The starting design is an 86-residue minibinder that sits against molybdopterin synthase subunit MoaD from Methanomicrobia, mainly through its fourth strand, the flanking loops and its first helix. All structures and outcomes here are model predictions, and experiments might show otherwise.

Target sequence: MMLKFRLFANFREKAGKKEIALDVNGDTVMDAVRALIEAYPGLEPLMLQEGKIKPYVNVLVNGRRAEPSDRVKDGDELAIFPPVSGG

Starting design: NNNKGKKYYLESETGLKIVIYYEKDDNLRIGLDKGIDRITLVVPAGYTLSIEKIADRVIEIVEYFAPGLSEEFLEKLADVLREALQ

Computed backbone of the complex, before any changes:
Amino acid sequence: MMLKFRLFANFREKAGKKEIALDVNGDTVMDAVRALIEAYPGLEPLMLQEGKIKPYVNVLVNGRRAEPSDRVKDGDELAIFPPVSGG
Amino acid sequence: NNNKGKKYYLESETGLKIVIYYEKDDNLRIGLDKGIDRITLVVPAGYTLSIEKIADRVIEIVEYFAPGLSEEFLEKLADVLREALQ
Repeated sequence: MMLKFRLFANFREKAGKKEIALDVNGDTVMDAVRALIEAYPGLEPLMLQEGKIKPYVNVLVNGRRAEPSDRVKDGDELAIFPPVSGG
Repeated sequence: NNNKGKKYYLESETGLKIVIYYEKDDNLRIGLDKGIDRITLVVPAGYTLSIEKIADRVIEIVEYFAPGLSEEFLEKLADVLREALQ
């Protein structure tokens, strides 16, 4: 399925883009995040801890708060907010 | 100049409620509640960005989470963020 990603703060800086479109093999938020990290490996230490989304990272699907196990569908937009820090 | 223990509250004309406070871990928490959803943003202790850049990043996220905020409200939010981050 085709998903859009909106990246903010240091996620945007690390990826070098604020908007990314990817073809994702899977149908959950977590599958989408893993596909994003596969394309942009530098995001892994910023987004994941022990294979799970870090507790201060927020994911929205089409503007609504989502959990890693929530389903996504073709054409959905995921916005991912990191902790707002410097670095 | 420790702001620990202070809480800041704002409410927009569109019904967005914001609470800003420090937690025991010295991280600043920014709670955003637009009725149907709420999220919490965190500014970790020991940040290296200027207060202005942190406020700008927070405001960009707030505008995405709750579109349609007035310039007047965003200016008030920026002022509160600058005070809380001092």

The binder's strand makes backbone hydrogen bonds to target N58, R65 and V84, and the loop before it meets target G63, R64 and R65. The helix covers target F8 and F81 and forms salt bridges with target R12 and E13. Each step edits the best design so far, called the parent.

## Step 1: Y64→F

The helix edit Y64→F scores below the parent. Phenylalanine still lies against target R6, F8, A79 and F81, but loses target L60 and the hydrogen bond to target E77, suggesting that the hydroxyl helps seat the ring. Y64 stays.

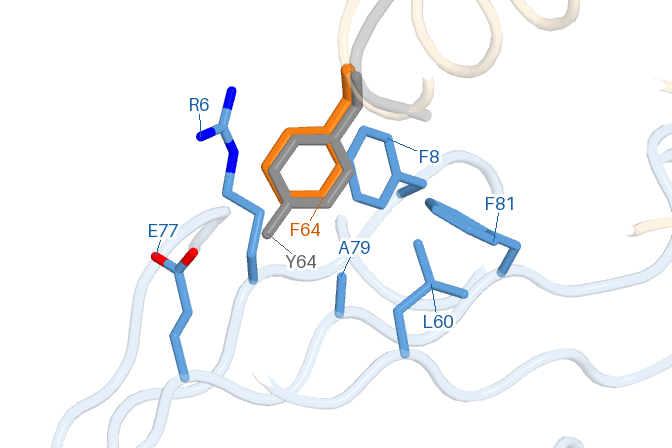
Y64→F near target F8, E77 and F81, with the old side chain gray, the new one orange and target residues blue. These views use one predicted model apiece and draw its polar contacts as dashes; a bond that most other predictions lack is treated as absent in the text.

## Step 2: I61→V

Predicted affinity falls with I61→V. Isoleucine reaches from the helix to target F8 and F81, whereas valine, one carbon smaller, meets only F81. It probably fills the space by these rings less well, and the edit is dropped.

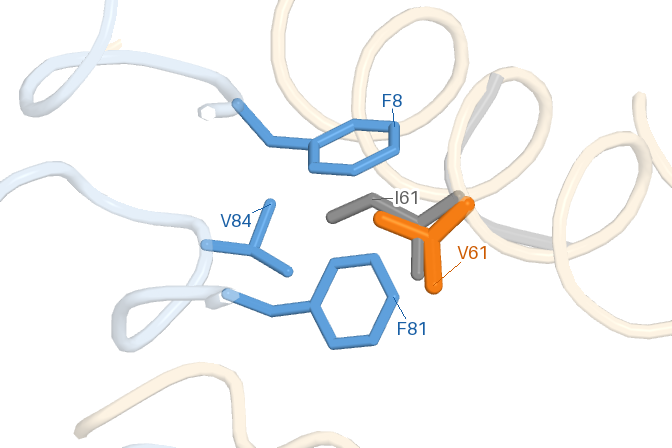
I61→V beside target F8, F81 and V84.

## Step 3: D37→W

D37→W is expected to reduce affinity sharply. This loop aspartate forms a salt bridge with target R64 and a hydrogen bond to the backbone of target R65. Tryptophan rests on R64 but makes neither bond. Binder K34, I36 and R38 also lose contacts, as though the bulky ring displaces the loop. D37 remains.

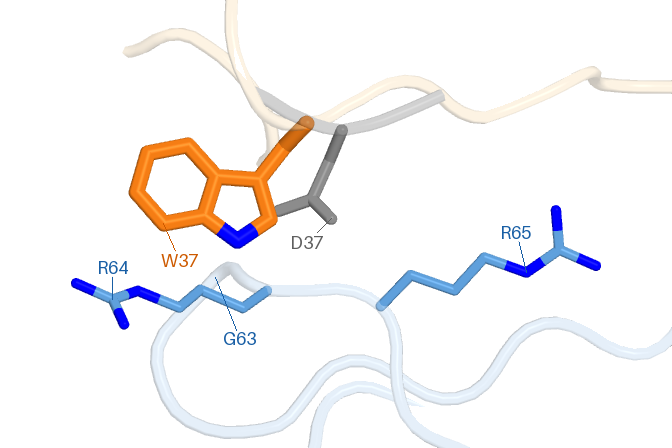
D37→W beside target G63, R64 and R65.

## Step 4: D37→Y

With D37→Y, the design is predicted to bind worse and is set aside. Tyrosine also leans on target R64 and gives up the same bonds and neighbouring contacts. The penalty is smaller than for tryptophan, but neither ring seems suited to a close approach to the target backbone.

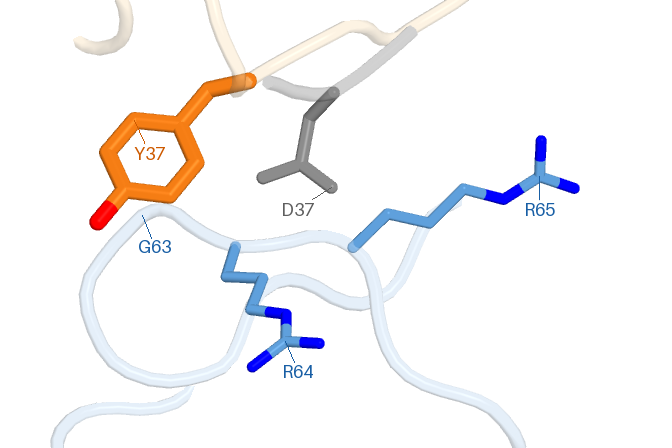
D37→Y with target G63, R64 and R65.

## Step 5: R38→F and L41→F

Together, the strand edits R38→F and L41→F score far below the parent. Position 38 loses its backbone hydrogen bond to target R65, while position 41 trades glancing contact with target N58 and F81 for contact with V84. Binder K34, I36 and I39 lose contacts along target G63 to R65. This step cannot separate the edits, and neither is kept.

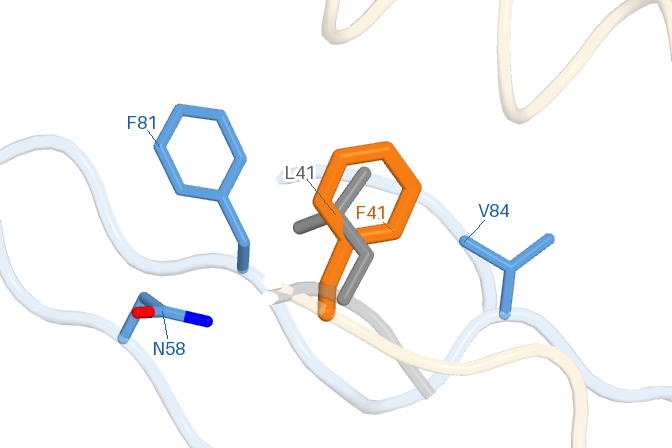
L41→F among target N58, F81 and V84.

## Step 6: I61→M

I61→M is expected to enhance affinity and is carried forward. Both side chains touch target F8 and F81, so their partners alone do not explain the gain. Methionine is longer and more flexible, and its polarizable sulfur may fit better against the aromatic rings.

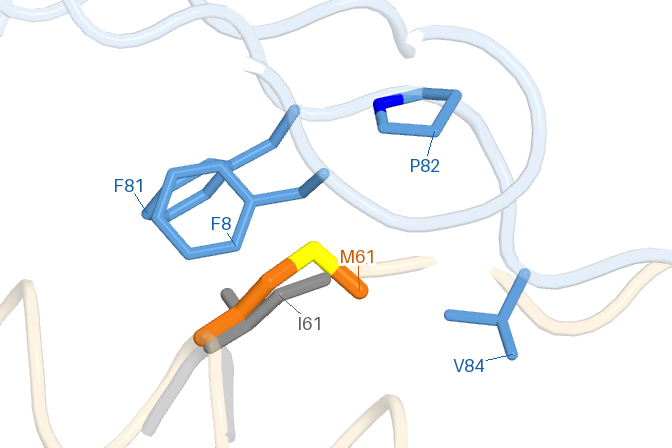
I61→M beside target F8, F81, P82 and V84.

## Step 7: M61→A

Predicted affinity falls steeply with M61→A. Alanine retains target F81 but no longer reaches F8, and binder I39 and L41 lose their hold on F81. Removing most of the side chain probably leaves a gap in a shared hydrophobic cluster. M61 stays.

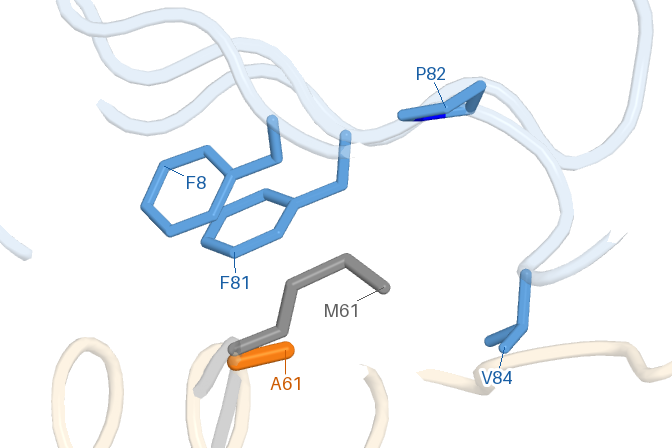
M61→A with target F8, F81, P82 and V84.

## Step 8: R38→F

On its own, R38→F scores level with the parent and is not adopted. The hydrogen bond to target R65 survives, as it uses the binder's backbone. This points to L41→F, or the combination, as the trouble in step 5, although the parent has since changed.

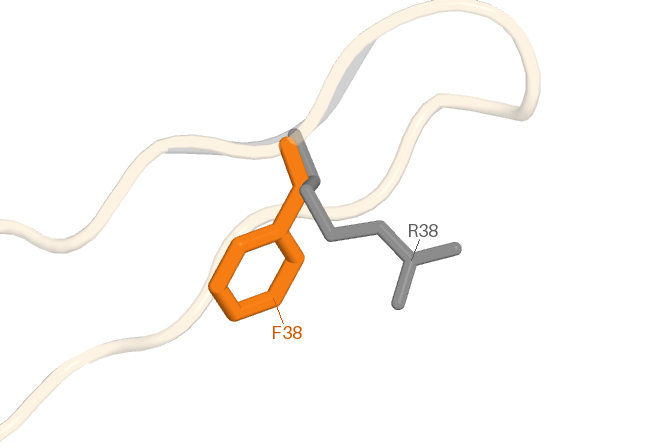
R38→F, with no target residue near enough to be drawn.

## Step 9: D37→V and R57→M

The design carrying D37→V and R57→M is predicted to bind far worse. Valine only grazes the target, losing the bonds to R64 and R65. In the helix, methionine keeps target A9 and V84 but loses the salt bridge to E13 and the hydrogen bond to the S85 backbone. New salt bridges from binder K53 and E60 to target E13 and R6, respectively, apparently do not compensate. Either edit could be responsible, and both are dropped.

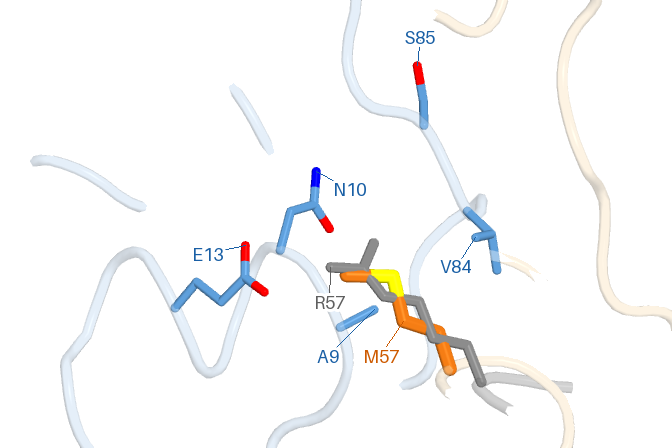
R57→M near target A9, E13, V84 and S85.

## Step 10: R29→V

R29→V leaves predicted affinity essentially unchanged. Arginine reaches from the third strand to hydrogen-bond with target Y56, while valine makes no lasting contact with the target. That bond appears dispensable, and the parent stands.

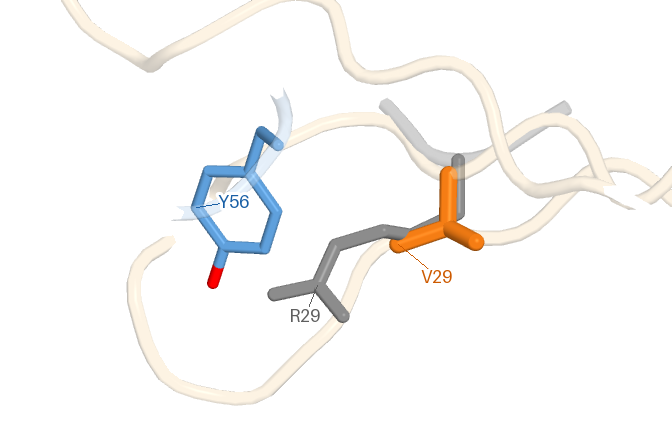
R29→V with target Y56.

## Step 11: I39→Q

I39→Q scores far below the parent and is discarded. The strand's isoleucine nestles against target N58, R65 and F81, which glutamine only brushes, and binder R29, K34 and I36 lose contacts too. A polar amide is probably a poor substitute for branched hydrocarbon beside the target's aromatic ring.

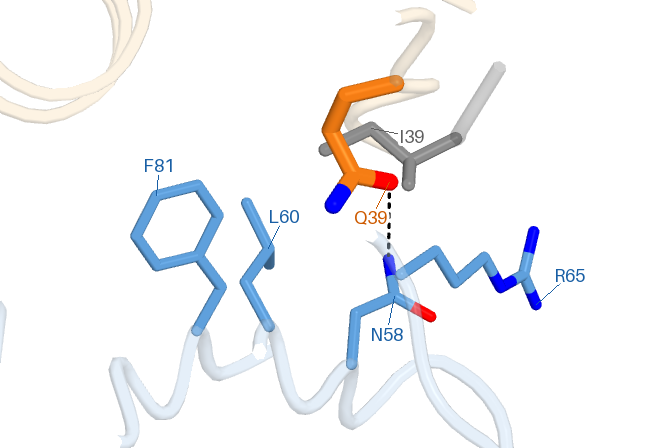
I39→Q among target N58, L60, R65 and F81.

## Step 12: E60→R

With E60→R, the design is predicted to bind about as well as the parent, which is retained. The helix gives up a contact with target F8 and a salt bridge with target R12, which now faces another positive charge. The contacts do not explain this tolerance, though water may screen the charges.

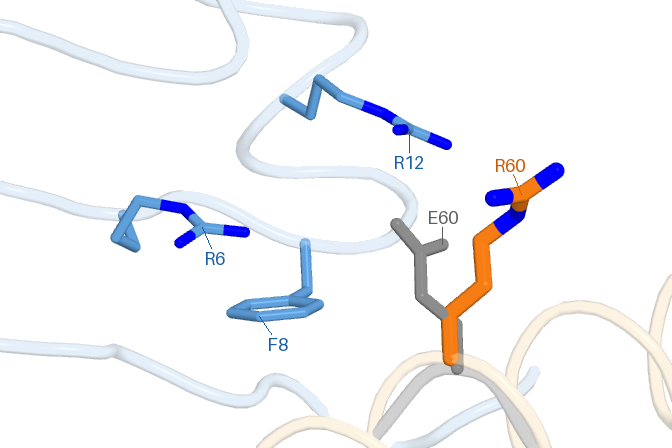
E60→R near target R6, F8 and R12.

## Step 13: D37→S

Predicted affinity rises with D37→S, which joins the parent. Serine forgoes the salt bridge but still touches target R64 and hydrogen-bonds to the backbone of target R65. Among other shifts, binder I39 gains target L60 and binder M61 gains target P82. Tryptophan, tyrosine and valine all lack that hydrogen bond, so a small polar group able to make it seems more useful than charge.

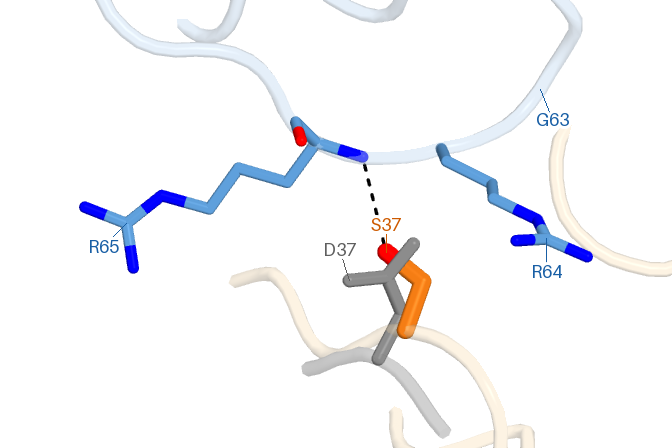
D37→S beside target G63, R64 and R65.

## Step 14: K34→N and R57→Q

K34→N and R57→Q together are expected to have little effect on affinity, and neither is kept. Asparagine loses the loop's hydrogen bond to the backbone of target G63. Glutamine stays against target A9 and V84 without arginine's bonds to E13 and the V84 backbone. New hydrogen bonds between binder T48 and target S85 may offset these losses.

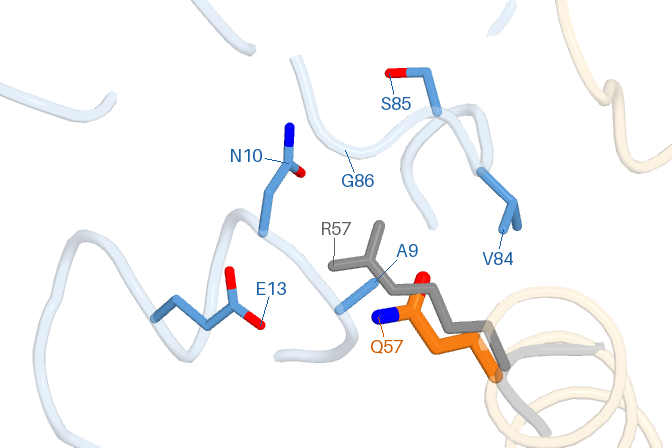
R57→Q near target A9, E13, V84 and S85.

## Step 15: E60→Q

E60→Q scores about the same as the parent, so E60 remains. A hydrogen bond replaces the salt bridge to target R12, contact with target F8 lapses, and binder K53 pairs with target E13. As in step 12, a negative charge here seems optional.

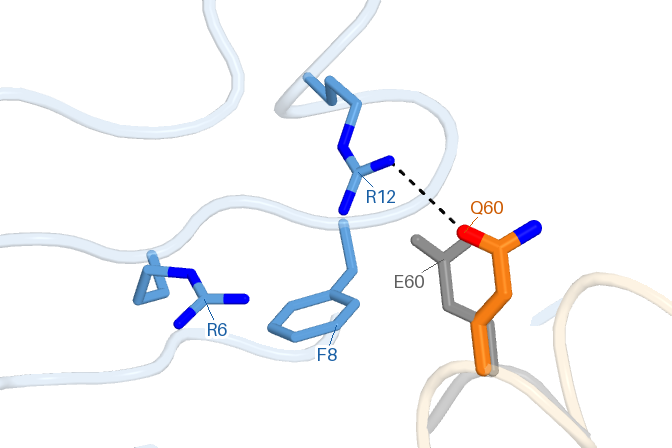
E60→Q with target R6, F8 and R12.

## Step 16: M61→V

M61→V is expected to reduce affinity greatly and is dropped. Valine touches both target F8 and F81 this time but misses P82, and binder Y64 loses target F81. Merely reaching the rings appears insufficient when a short side chain leaves the surrounding space underfilled.

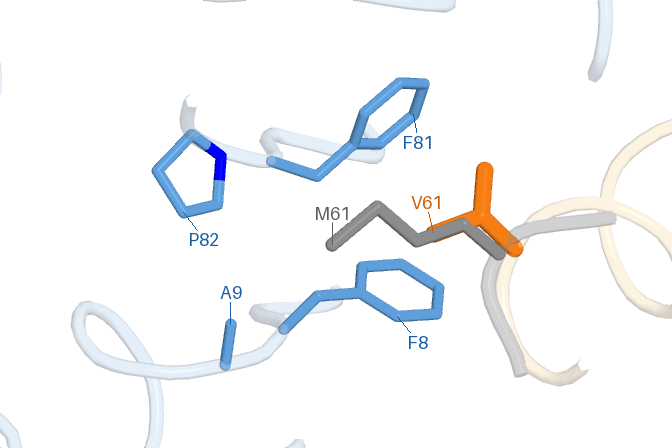
M61→V beside target F8, A9, F81 and P82.

## Step 17: I36→V and P44→L

With the loop edits I36→V and P44→L, the design is predicted to bind better, and both are kept. Valine preserves the contact with target R64. Leucine retains target P83 and adds Y56 and a backbone-to-backbone hydrogen bond with V84. Unlike proline, leucine has a backbone NH to donate, a plausible source of the gain, but neither edit is tested alone.

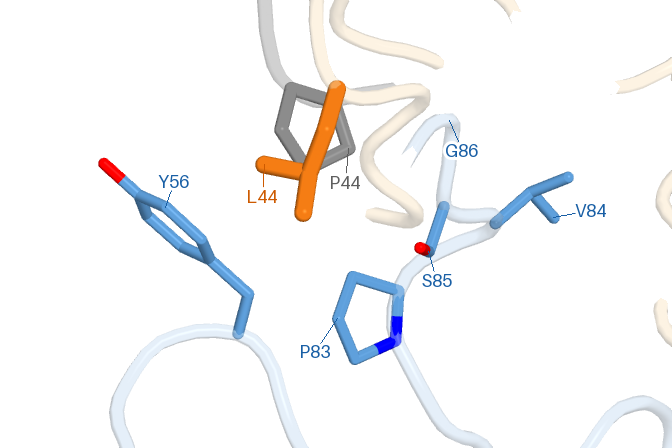
P44→L near target Y56, P83 and V84.

## The resulting design

The best design carries I36→V, D37→S, P44→L and I61→M. It scores far above the start, and its interface is modelled with confidence.

Final sequence: NNNKGKKYYLESETGLKIVIYYEKDDNLRIGLDKGVSRITLVVLAGYTLSIEKIADRVIEMVEYFAPGLSEEFLEKLADVLREALQ

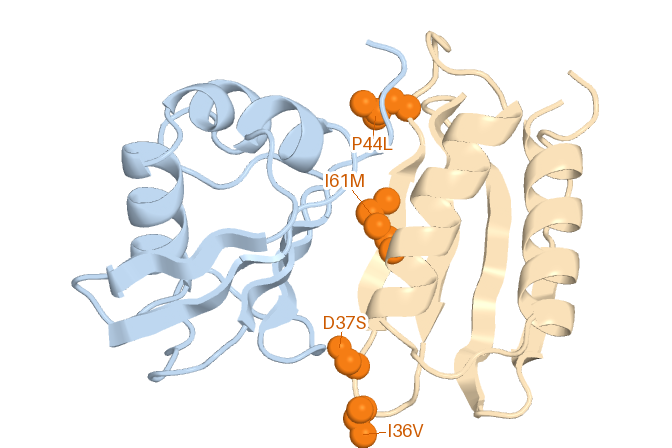
The whole complex, with the target pale blue, the binder pale orange and side chains that differ from the start as orange spheres.

## What the target wants

The predictions favor a well-filled hydrophobic cluster over target F8 and F81. On the binder, that means a long, flexible methionine at 61, a nonpolar isoleucine at 39 and a tyrosine at 64 whose hydroxyl reaches target E77. They also favor hydrogen bonds to the target's backbone: a small polar residue at binder 37 for target R65, and main-chain pairing of binder 42, and possibly 44, with target V84.

Charged side chains at binder 29, 38 and 60 can each be replaced with little predicted effect, as can those at 34 and 57 when swapped together for polar amides. The changes to avoid on the binder are shortening 61, putting a polar amide at 39, removing the hydroxyl at 64 and placing an aromatic ring at 37 or, less certainly, at 41.